# Side-chain swaps in a minibinder against a DUF6957 protein

The surface that this minibinder covers on its target, a bacterial DUF6957 domain-containing protein, has three parts: a largely nonpolar face of the N-terminal helix, a loop of charged and aromatic residues, and the C-terminal tip. The 93-residue binder lays its first and third helices across them. All structures and outcomes here are computed, so each verdict comes from a prediction rather than an assay.

Target sequence: MKELHEITDLLYGDGKPMSGSKVGQDEAVRIVRERHPYAEYCLVSNWRWLDLDVTQEQRDELVRTNRQPVVIYAHTVIYDSQRKWDVGDFVRTSYLHKFEDDFIFQTLNTIYILIGDGIRTKTSLENLGRIF

Starting binder sequence: MSPKEERAALKEAQDEAEALRSLYEIVRDSAERANRRHGVPADEVARDLALLEGYIARIEVAIAARDFKTANALIEEMFNVAMGLVDKYKKYF

The two are predicted to dock like this:
């Protein structure tokens, strides 16, 4: 079934390899805490960078609200400073606000620290919405 | 069915079953979070997951028997059930 593969490929399919943090977890956290001392943060691994196909109207709204049409899905939370997620939980982030140093994925609410390598792929907002 | 057609049907059914296992994992992860963090009863989660696990077992039996008509019907049924469960649990993302 085409629909089945579209859904499962989103989370498990092939994509472009993408590097995250090249430093260890402790060092990545120290960098983030020094640069963003009051921000909540969440360490994730086995993550997927999802570029979202959006309409021009949707893109304009994201830009107006300081966001970009990108989310992260991570299969594994390593640590969450707010304790919203348990270790080993999955997470889907809200939209990207700012990306720094190839591992600091900032949303308007939380900084996600991308540990290890991940996969970058493109999907539609509609396809993402079938799961989330 | 010719041998070539059988090999193609087998590969397709096996690929679909693998994808359904991935979809099961999506449901399981969401349902387990719903139990841990949102008060959904553990027995309700267990029943929902057992339903999908039952489909997986029946599909594997049908594939082993080379009964692709039955396997493909079960694959479509499981997909629809699993997507209903995705919708049930996605509010906990």
């Amino acid at each position: 079934m085409k629909e089945l593969h579209e859904i499962t490929d989103l989370l498990y399919g092939d994509g472009k390899p993408m590097s995250g943090s090249k430093v260890g977890q402790d060092e990545a956290v120290r960098i983030v805490r020094e640069r963003h001392p009051y921000a909540e943060y969440c360490l994730v691994s086995n993550w997927r960078w999802l570029d979202l196909d959006v309409t021009q109207e949707q893109r304009d709204e994201l830009v107006r609200t300081n966001r970009q049409p990108v989310v992260i899905y991570a299969h594994t939370v390593i640590y969450d400073s707010q304790r919203k997620w348990d270790v080993g939980d999955f997470v889907r982030t809200s939209y990207l606000h700012k990306f720094e140093d190839d591992f600091i994925f900032q949303t308007l609410n939380t900084i996600y620290i991308l540990i290890g390598d991940g996969i970058r792929t493109k999907t539609s907002l509609e396809n993402l919405g079938r799961i989330f | 069915m010719s041998p070539k057609e059988e090999r193609a049907a087998l590969k397709e059914a096996q690929d679909e079953a693998e994808a359904l296992r991935s979809l099961y994992e999506i449901v399981r992860d969401s349902a387990e979070r719903a139990n841990r963090r949102h008060g959904v009863p553990a027995d309700e989660v267990a029943r929902d997951l057992a339903l999908l696990e039952g489909y997986i077992a029946r599909i594997e039996v049908a594939i082993a028997a080379r009964d692709f008509k039955t396997a493909n019907a079960l694959i479509e049924e499981m997909f629809n059930v699993a997507m209903g469960l995705v919708d049930k649990y996605k509010k906990y993302f």

Each mutant is made from, and compared with, the best design so far. Swaps always refer to binder residues.

## R36Y+R37W

Would R36Y+R37W be a step backward for this binder? Yes, predicted binding worsens sharply. In the starting design, both helix 1 arginines form salt bridges with target D86. R36 also pairs with target D89, and R37 hydrogen-bonds to the target backbone at R83 and K84. The mutant cannot be placed reliably, plausibly because uncharged rings cannot replace those ion pairs.

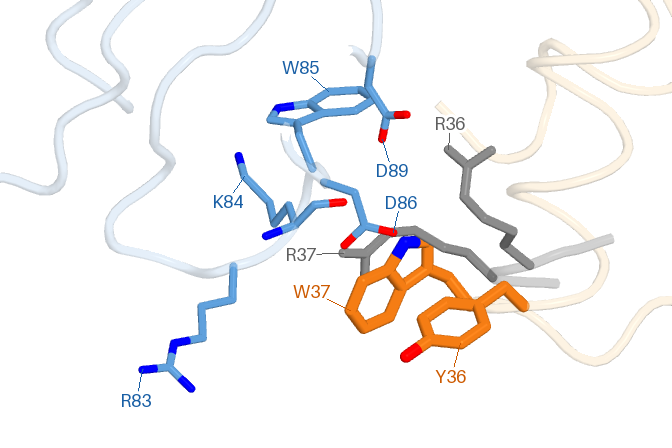
R36Y+R37W near target R83, K84, W85, D86 and D89, with old side chains gray, new ones orange and target residues blue. Each close-up shows one of several predicted models, with close polar atoms joined by dashes; the text counts only contacts that most of the models share.

## E16V+R37L

Is E16V+R37L likely to strengthen binding? No, it is predicted to weaken it. Binder E16, in helix 1, hydrogen-bonds to target H5 and the backbone of target M1, whereas valine only rests against M1. Leucine at 37 makes no lasting contact with the target. Either loss of polar bonds could explain the decline.

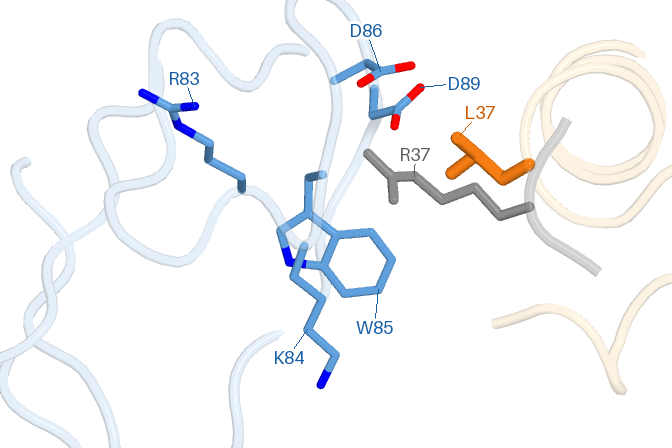
R37L beside target R83, K84, W85, D86 and D89.

## K90V+F93V

Can you tell whether K90V+F93V damages the interface? Yes, modelled binding suffers badly. At position 90 in the binder's helix 3, valine still touches target I131 and F132 but loses lysine's hydrogen bond to the target G129 backbone. At the binder's last position, valine reaches only target F90, where phenylalanine also met I131 and F132. The shorter side chains probably loosen the hold on the target's C-terminus.

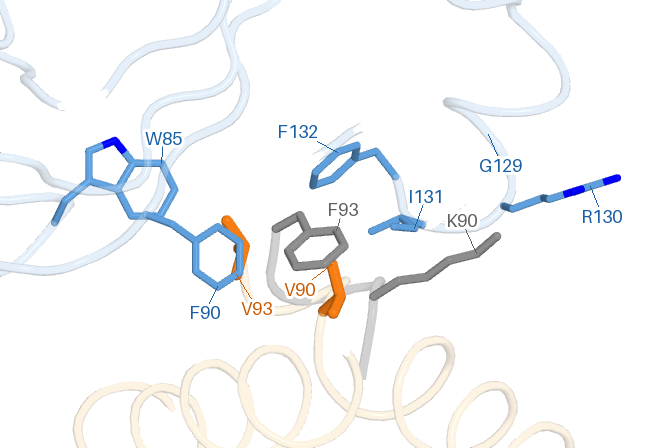
K90V+F93V with target F90, G129, I131 and F132.

## L20F+F79P

Is L20F+F79P a neutral change as far as binding goes? No, it is predicted to be highly detrimental. Binder L20 sits against target L4, while F79 in helix 3 covers target M1, E3, L4 and I7. No dependable bound arrangement emerges for the mutant. Proline removes the broad ring and may distort the helix, and phenylalanine at 20 may crowd its neighbours.

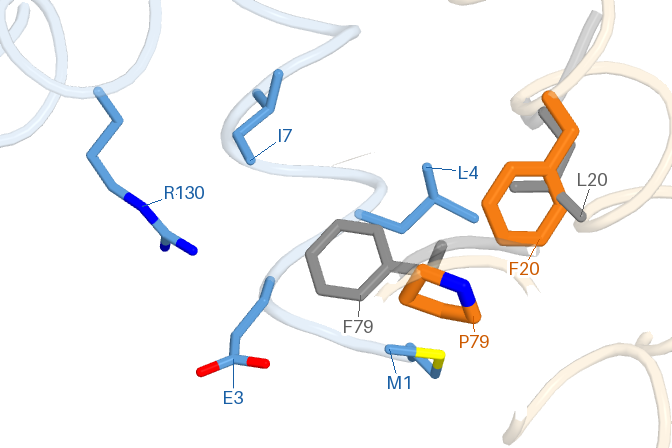
L20F+F79P laid onto the earlier design's pose, with target M1, E3, L4 and I7.

## E16M+E76L

Would E16M+E76L set this binder back? Yes, computed binding falls steeply. Methionine at 16 gives up both of glutamate's hydrogen bonds and only grazes target M1, L4 and H5. Leucine at 76, in helix 3, makes fuller contact with target M1 than glutamate does, but that nonpolar contact apparently cannot make up the difference.

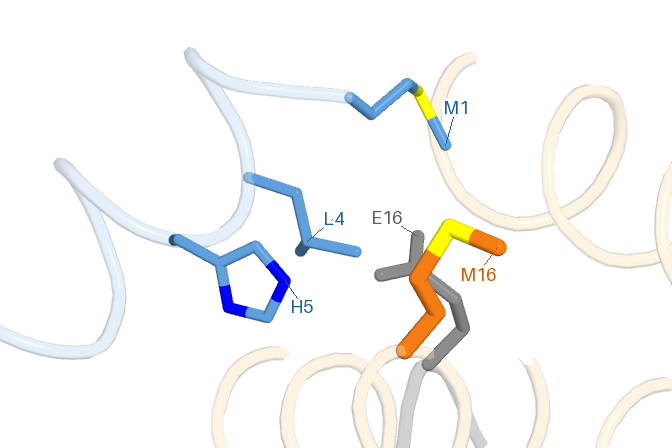
E16M beside target M1, L4 and H5.

## I26R+D87A

Is I26R+D87A likely to tighten binding? No, it is expected to weaken it greatly. Binder I26, in helix 1, lies against target L11 and Y12, while D87 in helix 3 has no stable target partner. The mutant's placement is uncertain, but pushing a charged arginine into a nonpolar patch is the likelier cause.

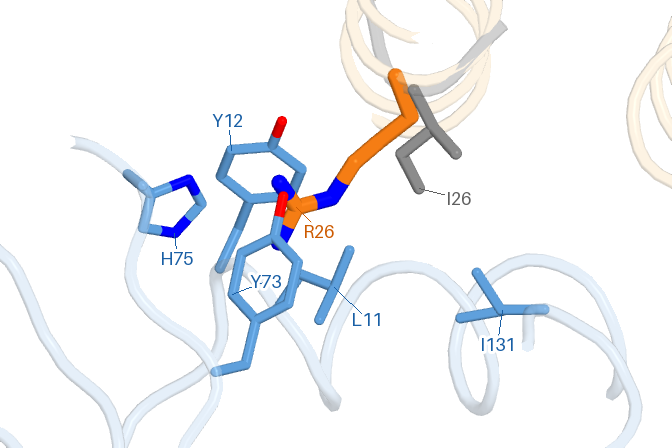
I26R overlaid on the earlier design's pose, with target L11, Y12, Y73, H75 and I131.

## D15T+L23H

Does D15T+L23H damage the interface between binder and target? Yes, predicted binding suffers severely. On helix 1, D15 only brushes target H5, whereas L23 meets target L4, leucine against leucine. A polar histidine probably suits that greasy spot poorly, though the mutant yields no trustworthy complex in which to check.

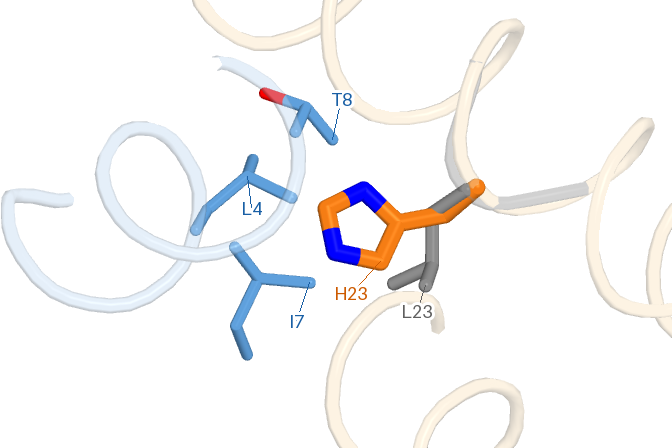
L23H placed on the earlier design's pose, near target L4, I7 and T8.

## E16R+D87E

Is E16R+D87E neutral for binding? No, it is strongly detrimental in the prediction. Arginine at 16 stays against target M1 but loses the hydrogen bonds to M1 and H5. Binder position 87 keeps its charge and still has no regular target contact, so suspicion falls mainly on the charge reversal at 16.

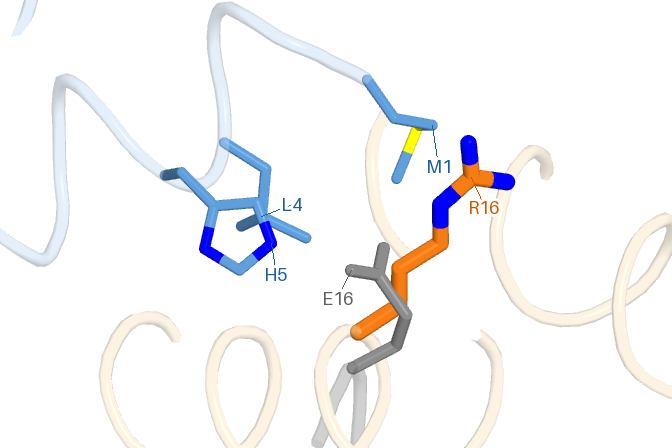
E16R with target M1, L4 and H5.

## R33L+F93Q

Would R33L+F93Q be a step backward? No, it is a predicted step forward, and it replaces the start as the best design so far. Leucine at 33, in helix 1, keeps contact with target F90 but loses arginine's hydrogen bond to that residue's backbone. Glutamine at 93 only skims target F90, I131 and F132, where phenylalanine sat snugly. These thinner contacts do not explain the gain, and neither swap can be credited alone.

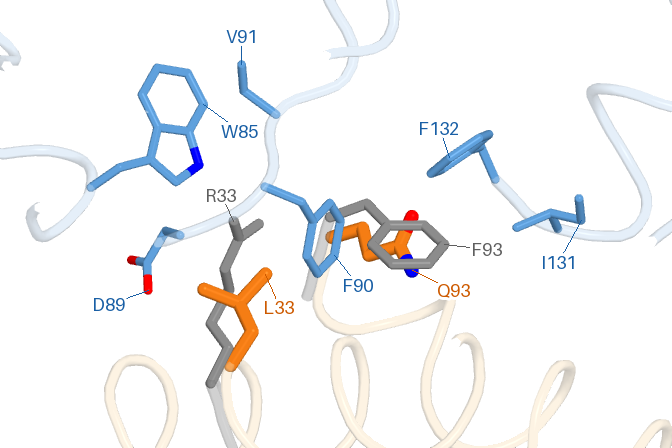
R33L+F93Q among target W85, D89, F90, I131 and F132.

## E16D+D29P

Is E16D+D29P likely to strengthen binding? No, modelled binding is far weaker. Aspartate at 16 keeps the backbone bond to target M1 but misses target H5. Proline at 29 touches target F90, as aspartate does, yet binder S22 loses target T8 and binder I26 loses target Y12. Proline cannot donate a helical hydrogen bond, so it may be shifting helix 1.

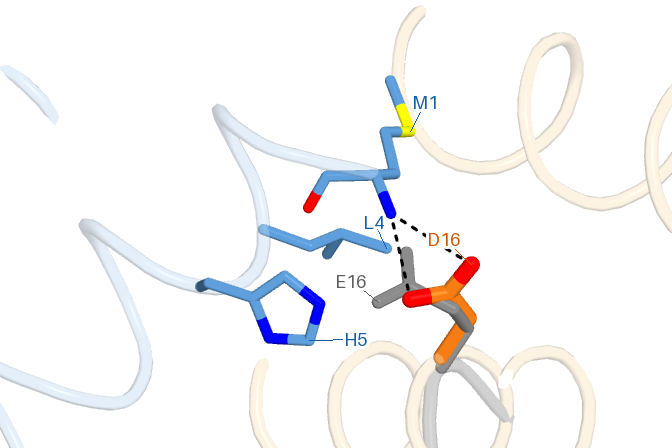
E16D near target M1, L4 and H5, with the old binder laid onto the new pose.

## E16D+S22L

Can you tell whether E16D+S22L harms the interface? It is predicted to benefit binding, and both swaps are carried forward. This time aspartate holds both hydrogen bonds, to target M1 and H5, which points to proline as the previous mutant's problem. Leucine at 22, in helix 1, offers target T8 and Y12 more nonpolar surface than serine, and binder A19 gains contact with target H5. Either swap could supply the benefit.

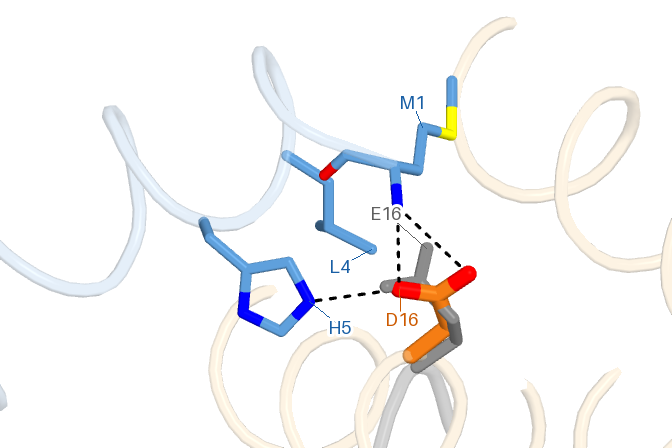
E16D alongside target M1, L4 and H5.

## D15F+L22Y

Is D15F+L22Y a neutral change? Yes, predicted binding is about the same, and the swaps are not kept. Phenylalanine at 15 settles against target H5, and tyrosine at 22 retains leucine's contacts with target T8 and Y12. Binder E25 gains a hydrogen bond to target Y12, while binder L33 loses touch with target D89. The added aromatic bulk brings no evident net advantage.

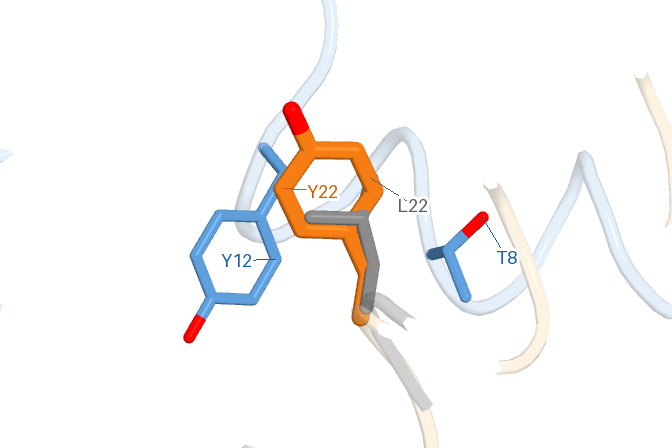
L22Y beside target T8 and Y12.

## D16Y+D29Y

Would D16Y+D29Y be a setback? Yes, computed binding becomes much worse. Tyrosine at 16 lies against target M1, L4 and H5 without aspartate's hydrogen bonds, and tyrosine at 29 meets target D89 instead of F90. Binder L22 and L23 lose target T8 and L4 respectively, suggesting that the large rings unseat helix 1.

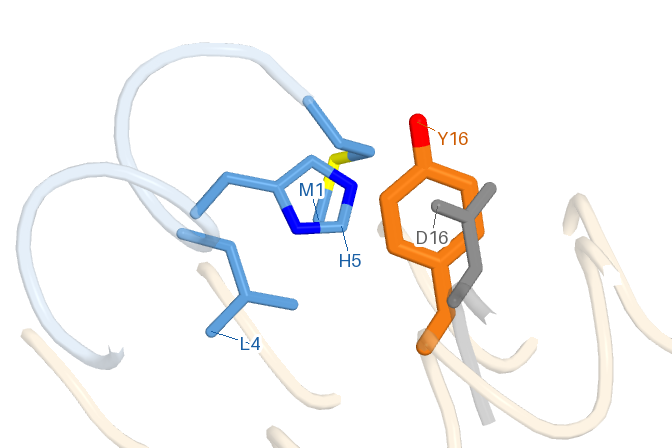
D16Y with target M1, L4 and H5.

## L22N+A50S

Is L22N+A50S likely to improve binding? No, the prediction is roughly neutral, so the best design so far stands. Asparagine at 22 still meets target T8 and Y12, and position 50 in helix 2 has no consistent target contact before or after. Position 22 seems to accept polar as well as nonpolar side chains.

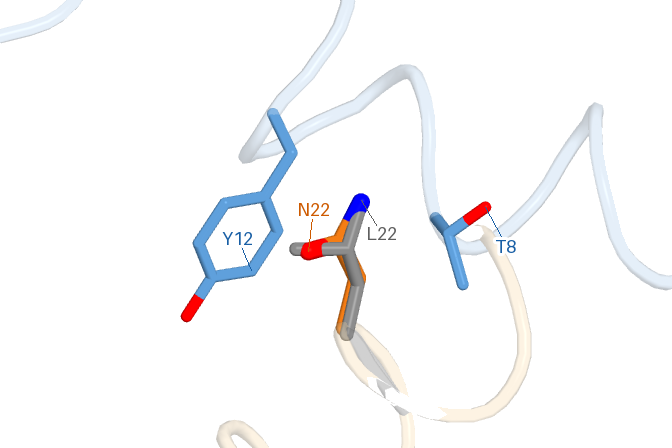
L22N next to target T8 and Y12.

## D16S+F79I

Does D16S+F79I damage the interface? Yes, binding is expected to suffer heavily. Serine at 16 makes only glancing contact and neither of aspartate's hydrogen bonds. Isoleucine at 79 keeps target M1 and L4 but loses the ring's reach to E3 and I7. Both swaps reduce contact with the target's N-terminal region, so both may contribute.

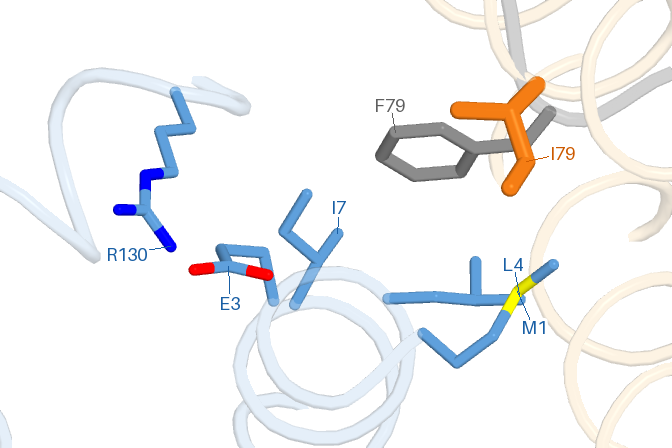
F79I with target M1, E3, L4 and I7.

## E25M+L33R

Is E25M+L33R neutral as far as binding goes? No, it is predicted to be beneficial, and it becomes the best design so far. Methionine at 25, in helix 1, leans on target Y12, which glutamate hardly reaches. The restored R33 lies against target W85 and F90, bonds to the F90 backbone and forms a salt bridge with target D89. Binder R36 also regains its bridge to target D86, and binder Q93 bonds to the target I131 backbone. Nonpolar contact and charge pairing may both help.

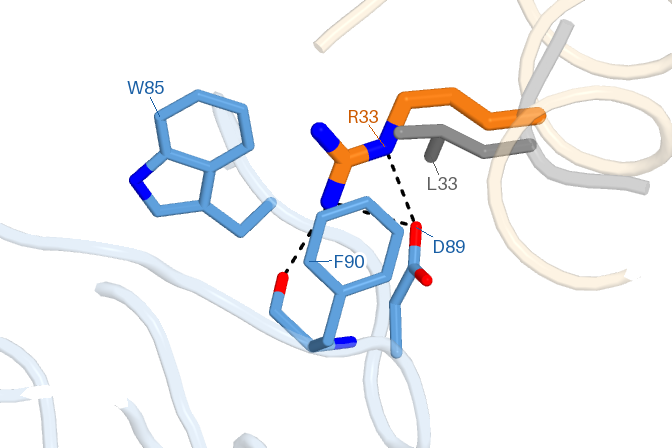
L33R beside target W85, D89 and F90.

## L22V+R37H

Would L22V+R37H be a step backward? Yes, predicted binding worsens. Valine at 22 preserves the contacts with target T8 and Y12. Histidine at 37 hydrogen-bonds to target D89 but forfeits arginine's salt bridge to target D86 and its bond to the target R83 backbone. Binder R33 loses its bridge to D89 too, so weaker charge pairing is the probable cause.

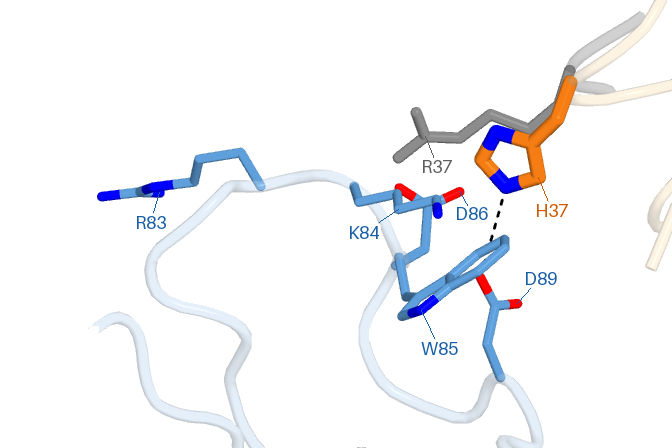
R37H near target R83, K84, W85, D86 and D89.

## The resulting design

The best design overall differs from the start by E16D+S22L+E25M+F93Q, with arginine back at position 33. It is predicted to bind far better than the start, and its interface is modelled with confidence.

Final binder sequence: MSPKEERAALKEAQDDAEALRLLYMIVRDSAERANRRHGVPADEVARDLALLEGYIARIEVAIAARDFKTANALIEEMFNVAMGLVDKYKKYQ

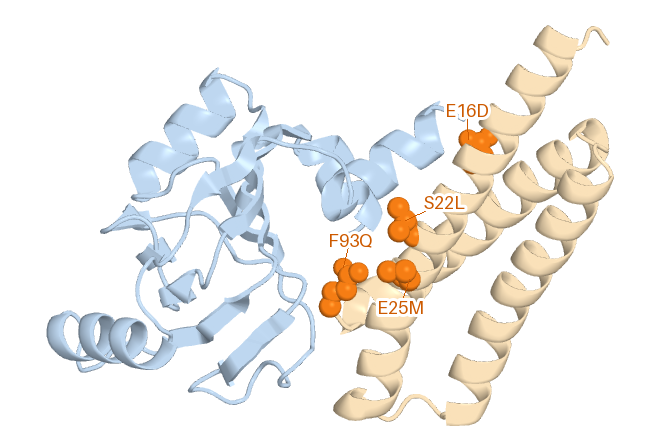
The whole final complex, with the target pale blue, the binder pale orange and side chains that differ from the start as orange spheres.

## What this target wants from a binder

Because the swaps come in pairs, preferences at single positions are inferences. At the target's N-terminus, the predictions favor an acidic residue at binder position 16 that hydrogen-bonds to both target M1 and H5. Along the adjoining target helix they favor nonpolar side chains: binder L20, L23 and I26, the broad ring of F79, and possibly M25. Binder position 22 appears tolerant, with leucine, tyrosine and asparagine faring similarly.

At the target loop carrying D86 and D89, the predictions favor arginines at binder positions 36 and 37. Arginine also suits position 33, although leucine there appears in an improved mutant too. At the target's C-terminus, they favor side chains long enough to reach its backbone, as binder K90 and Q93 do, over a pair of valines.

The predictions argue against proline within the contacting helices, charged or polar residues at binder positions 23 and 26, and giving up the acid at 16 or the arginine at 37.